# Fitting a helical minibinder to a single-stranded DNA-binding protein

A phenylalanine on the N-terminal loop of our target, the single-stranded DNA-binding protein of Acidisarcina polymorpha, offers an aromatic ring beside a surface of β-strands. Facing it is a 94-residue minibinder.

Target sequence: MHSFKNNAHLEGNLGKDAEIKTVNNQQVVNFSIAVHEKWEKNGSTHQRTDWFNIEVWGPMTKFAATLKKGDPVIVEGKLIPRRYKVDEVDHFALSIRANSLRKIDYNQPAVIDEPDDAAPDAEDAPF

Starting binder: SEEELEEYLEEFEEYKEEYEELVEEIKKYIPGVDEETKEDFQELANILFSFLDIVLENMEKNKDDPEEREILMNEARQVLFFIRLILRQIKENQ

Modelled complex:
């Protein structure tokens, strides 16, 4: 059994409290997570923090709206690339549309995934 | 500052090296992926490499603009992160 789809898996911490809003009579939650990386190059240890935008639609928005600054989360979802211009320079925004979202609780055993309902197409997103 | 520009140019060179390495790695492992999923992996990788080409070109063209330097470094890091993620998925589907 195997299947592939555009699917990214990220672990990180929220940069600020998640905020719910309504777009085209649908609820959406957007937030950013910090993902920390560490690597070695030329005998030196390098570290950086990368920020990724997460968008959540549908039933998961109720859970996503409870997330607070600093919360550790695991996100799985579809990579949504977008193109835009600033002062005639092309720029790209990469977002993850979540199909699975979990809060990590190192002190409690139960983590319950929400059912994964179909998200709207990317063309309906507010980005 | 001259120090910020020097760090930027160093990262730019590191991003170019990683880009070339990732192209080679994806070419190496793509043939071993299931035929059902090979086209999807190839299409997504091509899109991300296309973005990285543009970002790297912009990094060189706009190196004298401090605001653009920060934005473009972040864009390059994000694209490289996802290319690495795709490569991992390709290797897992051998």
């Amino acid at each position: 059994m195997h299947s592939f789809k555009n699917n990214a898996h990220l672990e990180g911490n929220l940069g600020k409290d998640a905020e719910i809003k309504t777009v085209n009579n649908q609820q959406v939650v957007n937030f950013s997570i910090a993902v920390h990386e560490k690597w070695e190059k030329n005998g030196s240890t390098h570290q950086r923090t990368d920020w990724f935008n997460i968008e959540v639609w549908g039933p998961m928005t109720k859970f996503a709206a409870t997330l607070k600054k600093g919360d550790p989360v695991i996100v799985e979802g579809k990579l949504i690339p977008r193109r835009y211009k600033v002062d005639e320079v092309d720029h790209f925004a990469l977002s993850i549309r979540a199909n699975s979202l979990r809060k990590i609780d190192y002190n409690q055993p139960a983590v319950i995934d929400e059912p994964d309902d179909a998200a709207p197409d990317a063309e309906d997103a507010p980005f | 500052s001259e120090e910020e520009l020097e760090e930027y140019l160093e990262e730019f060179e590191e991003y170019k090296e990683e880009y070339e390495e990732l192209v080679e790695e994806i070419k190496k492992y793509i043939p071993g992926v299931d035929e059902e999923t090979k086209e999807d992996f190839q299409e997504l990788a091509n899109i991300l490499f296309s973005f990285l080409d543009i970002v790297l070109e912009n990094m060189e063209k706009n190196k004298d603009d401090p605001e653009e330097r920060e934005i473009l470094m972040n864009e390059a890091r994000q694209v490289l992160f996802f290319i690495r993620l795709i490569l991992r998925q390709i290797k897992e589907n051998q």

All structures and binding outcomes here are computed predictions, not measurements.

At the start, binder T37, F41 and Q89 gather around that phenylalanine, target F4. Along the strands, binder F51 meets target P81, F92 and L94, while binder F82 sits among target F52, L79, L94 and I96. Every swap changes the binder and is made on the running best, initially this starting design.

## 1. Positions 82 and 89

Problem: What happens with F82→Y and Q89→L, both in helix 3?

Solution: The variant ranks worse and has no reliable pose. Tyrosine may bring an unsatisfied hydroxyl into a hydrophobic patch, and leucine cannot reproduce glutamine's hydrogen bond to the target N7 backbone. We keep the starting design.

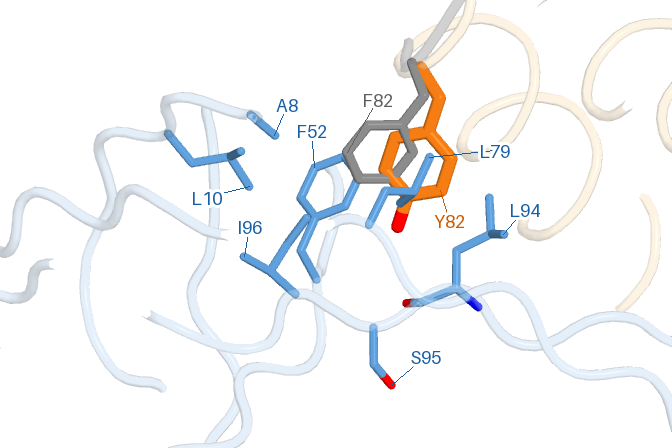
F82→Y is overlaid on the earlier pose near target F52, L79, L94 and I96, with the old side chain gray, the new one orange and target residues blue. Throughout, dashed lines are the polar contacts of just the one model drawn; the text counts only contacts that most of the models share.

## 2. Positions 34, 51 and 75

Problem: How do D34→N in the loop, F51→L in helix 2 and E75→K in helix 3 fare?

Solution: The ranking hardly moves, so the start stays. Leucine retains target F92 but loses P81 and L94. Lysine gives up target H91 while keeping a hydrogen bond to the F92 backbone, and position 34 has little contact to lose. New packing on target F92 by binder K75 and V79 may compensate.

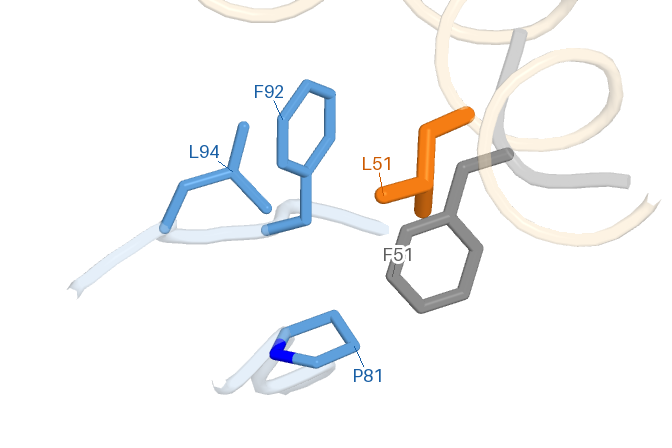
F51→L appears beside target P81, F92 and L94.

## 3. Positions 37 and 89

Problem: What do you expect from T37→D in the loop with Q89→S?

Solution: The pair is predicted to stabilize the complex greatly and becomes the running best. Where threonine only rests against target F4, aspartate also hydrogen-bonds to its backbone and touches target S3. Serine drops the bond to target N7 but stays against F4. The new bond plausibly secures the target's loop, though neither swap is tested alone.

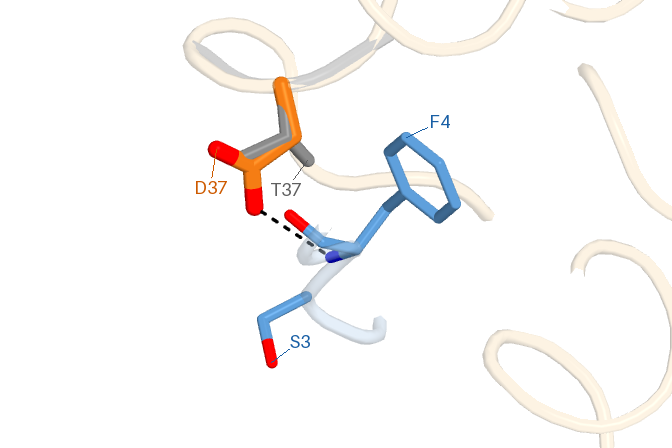
T37→D is shown with target S3 and F4, the old binder overlaid on the new pose.

## 4. Positions 44, 51 and 90

Problem: Where do L44→E, F51→M and I90→R take us?

Solution: They rank far worse, and the pose moves. In helix 2, leucine 44 spans target F4, N6, L79 and P81, whereas glutamate reaches only S3 and F4. Methionine loses target R83 and L94. Both new charged residues hydrogen-bond to the target's loop, but probably make poor substitutes for hydrophobic packing.

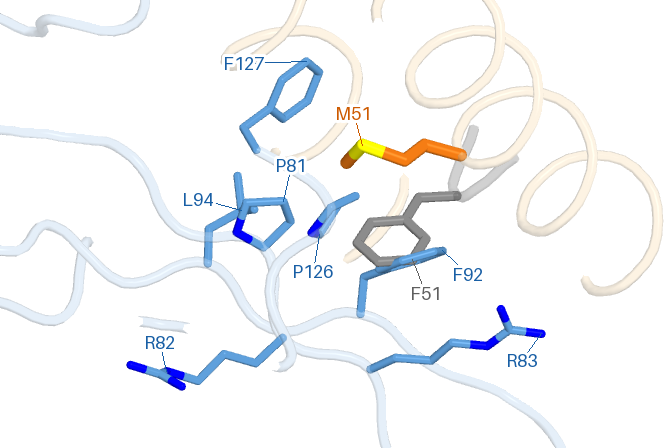
F51→M is drawn with target P81, R83, F92 and L94.

## 5. Positions 74, 89 and 90

Problem: What about three modest swaps in helix 3, N74→Q, S89→A and I90→L?

Solution: Strong destabilization is predicted. Positions 89 and 90 both release target F4. As the binder shifts, position 74 trades a glancing contact with target W51 for the target's terminal P126 and F127, apparently a poor exchange.

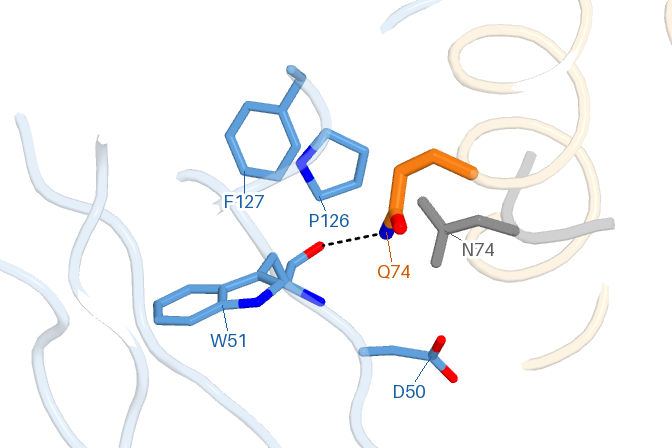
N74→Q appears with target W51, P126 and F127.

## 6. Positions 78 and 89

Problem: How does helix 3 take two methionines, Q78→M and S89→M?

Solution: This variant ranks far worse, with no dependable placement. Methionine cannot supply glutamine's side-chain hydrogen bond to the target W51 backbone, and at 89 it may crowd target F4.

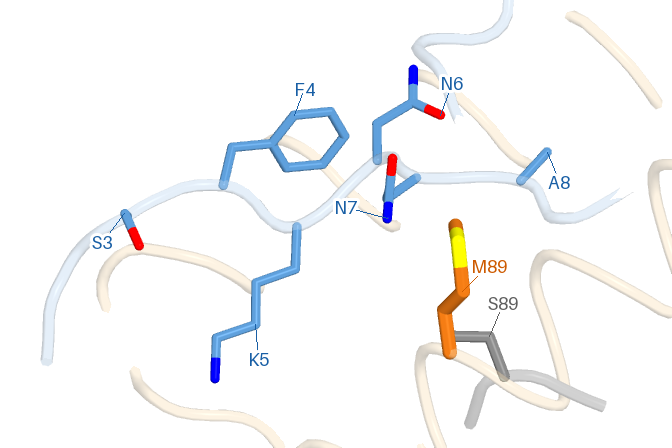
S89→M is shown beside target residues S3 through A8.

## 7. Positions 37 and 50

Problem: What if we reverse an earlier swap with D37→T and add S50→Y in helix 2?

Solution: The result ranks far worse. Position 37 loses target S3 and F4, while tyrosine preserves serine's hydrogen bond to target R83. Helix 2 also loses packing against target L79, P81 and L94, so we cannot blame threonine alone.

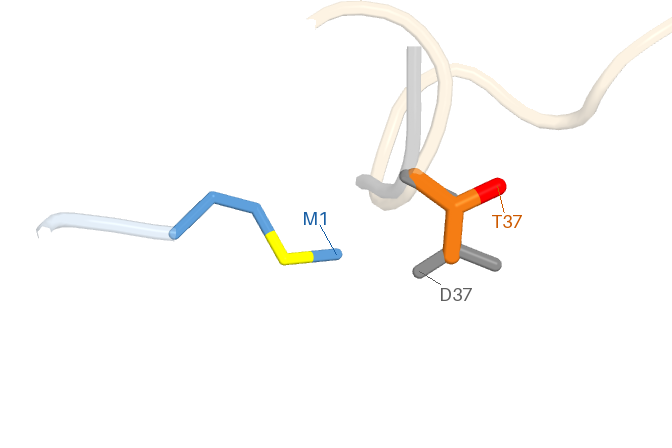
D37→T is drawn with target M1, the old binder overlaid on the new pose.

## 8. Positions 34, 51 and 79

Problem: What follows from D34→E, F51→Y and V79→E?

Solution: They are predicted to destabilize the complex severely, and no clear pose emerges. Binder V79 normally lies against target F92 and L94, where burying a carboxylate is probably costly. The other swaps may disturb position 51's packing and position 34's hold on target H2.

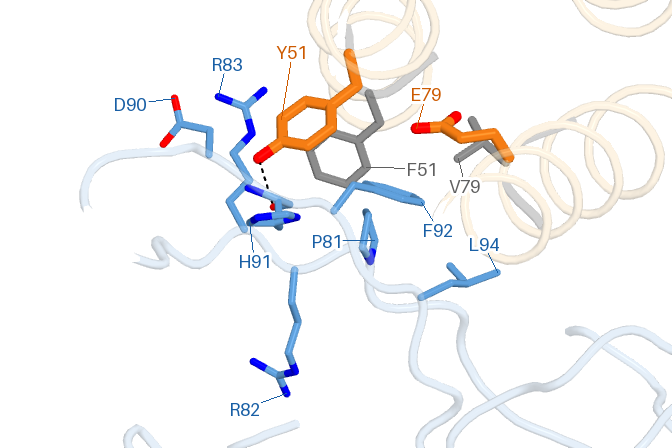
F51→Y and V79→E appear near target P81, F92 and L94.

## 9. Positions 33 and 51

Problem: How do the polar replacements V33→T and F51→N compare?

Solution: They rank far worse, leaving the pose uncertain. Loop residue 33 only grazes the target, so suspicion falls on asparagine, likely too small and polar to replace a ring spanning target P81, R83, F92 and L94.

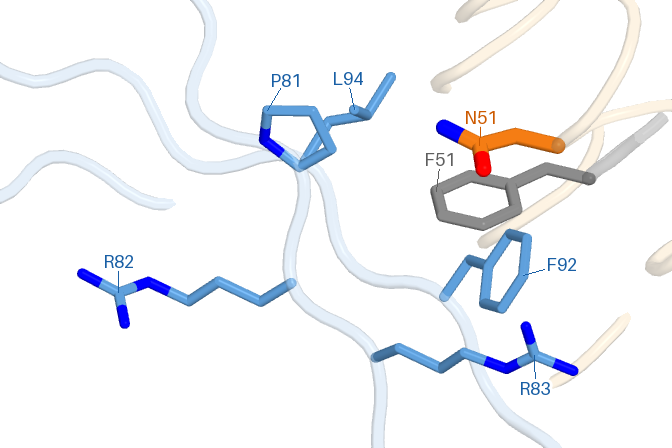
F51→N is shown with target P81, R83, F92 and L94.

## 10. Positions 34 and 37

Problem: What happens when the loop gains two rings, D34→H and D37→Y?

Solution: The prediction is a much less stable complex. The aspartates hydrogen-bond to the backbone of target H2 and F4. Histidine makes no lasting contact and tyrosine merely leans on target H2, suggesting that the two loops lose their alignment.

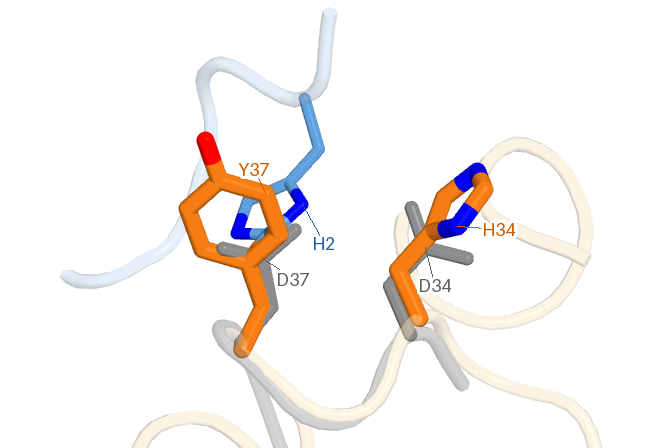
D34→H and D37→Y appear with target H2, the old binder overlaid on the new pose.

## 11. Positions 34 and 82

Problem: Where would you place D34→P with F82→I?

Solution: It ranks far worse, in an altered pose. Proline, which lacks a backbone NH, loses the contacts with target M1 and H2. Isoleucine retains target F52, L79 and L94 but no longer reaches I96. Either loss could matter.

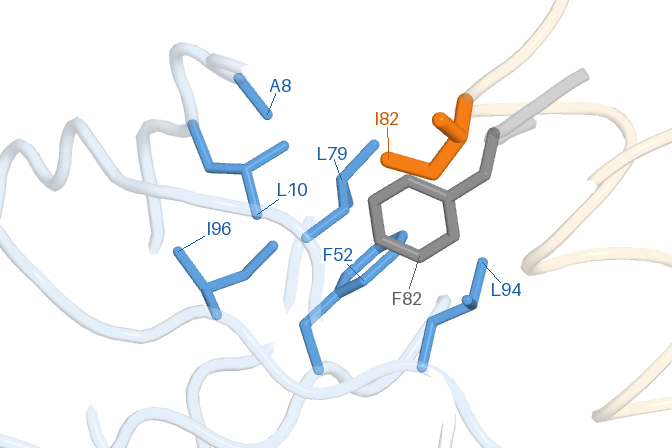
F82→I is drawn among target F52, L79, L94 and I96.

## 12. Positions 33, 79 and 81

Problem: What comes of redistributing bulk through V33→R, V79→W and F81→V?

Solution: The swaps are predicted to destabilize the complex greatly. Valine 81 loses the ring's packing on target L10 and F52, and tryptophan engages target F92 but not L94. Position 33 remains marginal. The binder moves, and its D37 loses the bond to target F4.

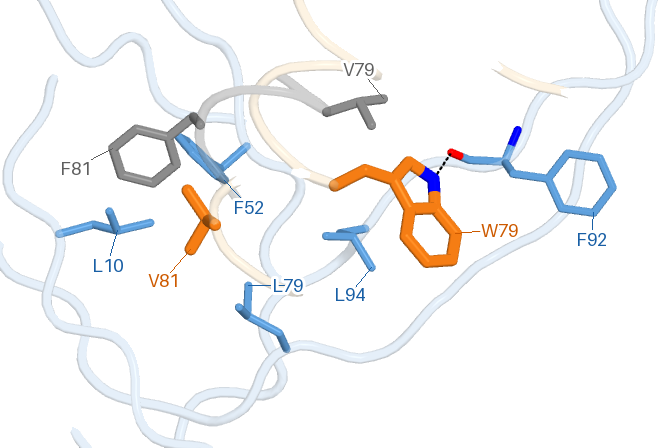
V79→W and F81→V appear with target L10, F52, F92 and L94.

## 13. Positions 34 and 37

Problem: How does D37→Y fare when its partner is D34→E?

Solution: This pair ranks worse. Glutamate preserves backbone pairing with target H2, though a second hydrogen bond disappears. Tyrosine touches target S3 and F4 without aspartate's hydrogen bond. The surviving loop contacts may explain why the setback is smaller than in variant 10.

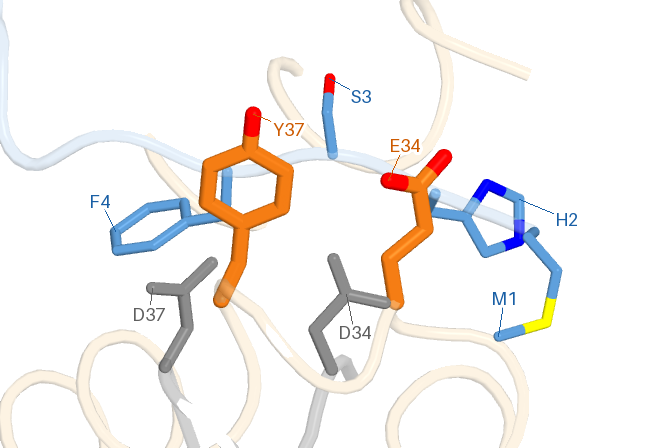
D34→E and D37→Y are shown along target M1 through F4.

## 14. Positions 37, 44 and 82

Problem: What is your forecast for D37→M, L44→A and F82→R?

Solution: The variant ranks far worse and cannot be placed reliably. Arginine would put a charge among target F52, L79, L94 and I96. Alanine lacks leucine's reach, and methionine lacks aspartate's hydrogen-bonding oxygens, so all three may contribute.

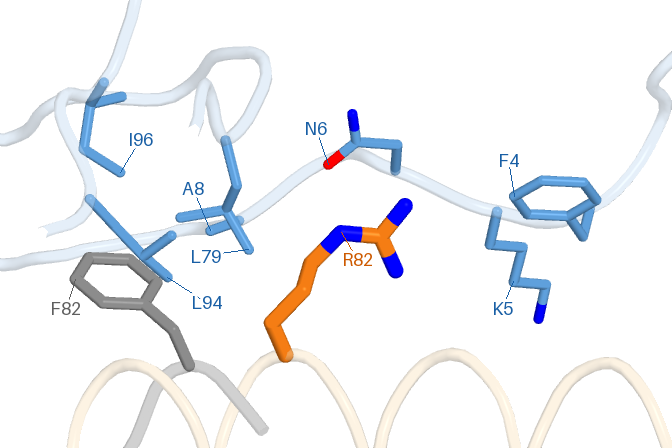
F82→R is drawn near target L79, L94 and I96.

## 15. Positions 55 and 78

Problem: What do the larger hydrophobic side chains of V55→L and Q78→F bring?

Solution: A large loss of stability is predicted. Phenylalanine touches target D50 but forfeits the hydrogen bond to the W51 backbone. Leucine, in helix 2, makes less contact with target F92 than valine does. Added bulk need not mean closer packing.

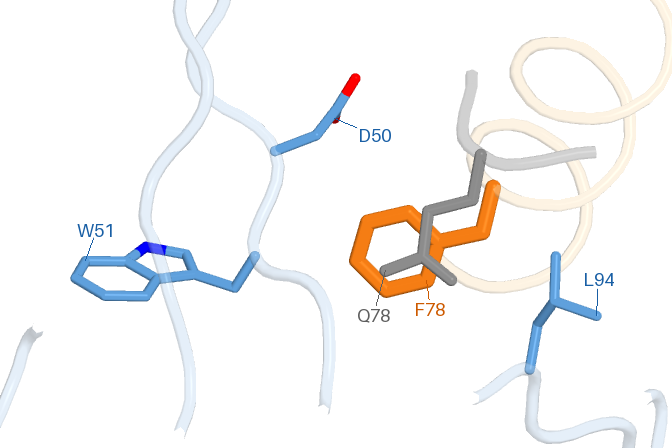
Q78→F appears beside target D50, W51 and L94.

## 16. Positions 41 and 47

Problem: How does helix 2 respond to F41→T and I47→M?

Solution: The design ranks worse. Methionine keeps isoleucine's contact with target P81, but threonine leaves target F4 and only brushes K5. The pose changes and binder D37 loses its bond to F4, hinting that the ring at 41 supports this arrangement.

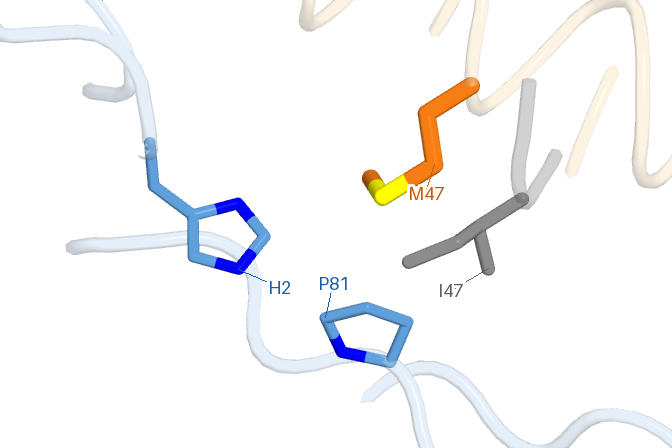
I47→M is shown with target H2 and P81.

## 17. Positions 41, 86 and 94

Problem: What results from F41→M, I86→Y and, at the binder's C terminus, Q94→S?

Solution: Together they rank far worse. Positions 41 and 86 lose target F4, position 94 loses target H2, and binder D37's hydrogen bond goes too. The pocket around F4 seems to depend on shape as well as hydrophobicity.

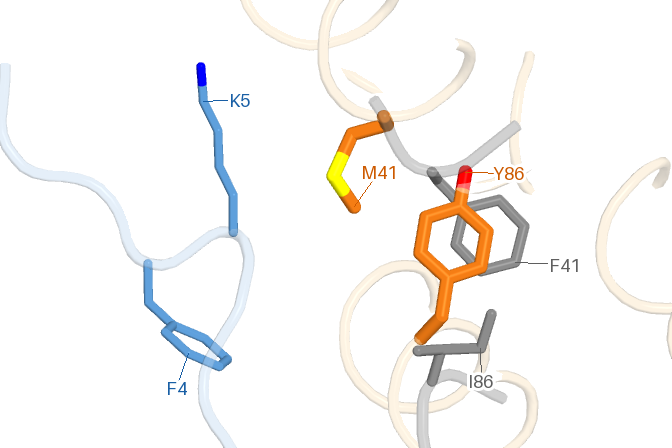
F41→M and I86→Y are drawn with target F4 and K5.

## 18. Positions 55, 71 and 75

Problem: What do V55→A in helix 2 and I71→K and E75→Q in helix 3 do?

Solution: They are predicted to stabilize the complex, and all three enter the running best. Alanine still meets target F92, as binder I54 now does, while glutamine only skims it. Position 71 has no persistent contact before or after. With contacts to target P81 and S3 also lost, the interface does not clearly explain the gain.

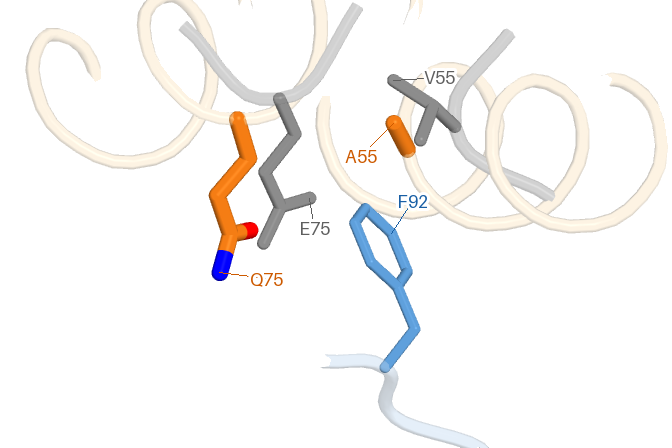
V55→A and E75→Q appear beside target F92.

## 19. Positions 32 and 37

Problem: What if G32→Y, at the end of helix 1, accompanies D37→T?

Solution: The variant ranks better, and both swaps are kept. Tyrosine retains glycine's backbone pairing with target H2 and adds packing against it. Threonine loses target S3 but, unlike in variant 7, keeps the hydrogen bond to the F4 backbone. Binder D34 gains a bond to target S3. The bond at 37 may matter more than which residue supplies it.

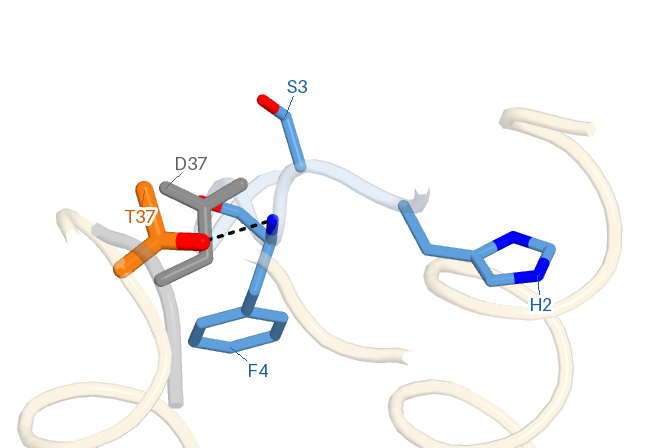
D37→T is shown with target H2, S3 and F4.

## What this target wants

Variant 19 is the overall best, ranking far better than the start with a confidently predicted interface. Its net swaps are G32→Y, V55→A, I71→K, E75→Q and Q89→S.

Final binder: SEEELEEYLEEFEEYKEEYEELVEEIKKYIPYVDEETKEDFQELANILFSFLDIALENMEKNKDDPEEREKLMNQARQVLFFIRLILRSIKENQ

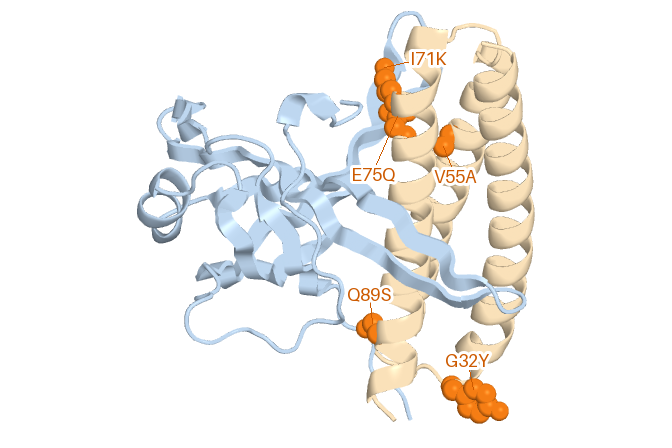
The final complex shows the target in pale blue and the binder in pale orange, with side chains that differ from the start as orange spheres.

The predictions favor a binder that holds the target's N-terminal loop by both side chain and backbone. Binder F41, L44, I86 and I90 surround target F4, alongside a small polar serine at 89. Binder Y32 and D34 pair with the target H2 backbone, while a short polar residue at 37, aspartate or threonine depending on context, bonds to the F4 backbone.

On the strands, they favor hydrophobic binder residues: F51 and V79 against target F92 and L94, F81 against target L10 and F52, and F82 reaching target I96. Leucine at 51 is tolerated in one combination, and alanine suffices at 55. Polar contacts border this patch, with binder Q78 bonding to the target W51 backbone and binder E17, R77 and R84 forming salt bridges with target K41, D50 and E37, respectively.

The predictions disfavor charge at binder positions 44, 79 and 82, bulky residues at 37, hydrophobic replacements at 78 and 89, and loss of the rings at 41, 81 and 82. Because every variant combines swaps, each of these preferences remains an inference.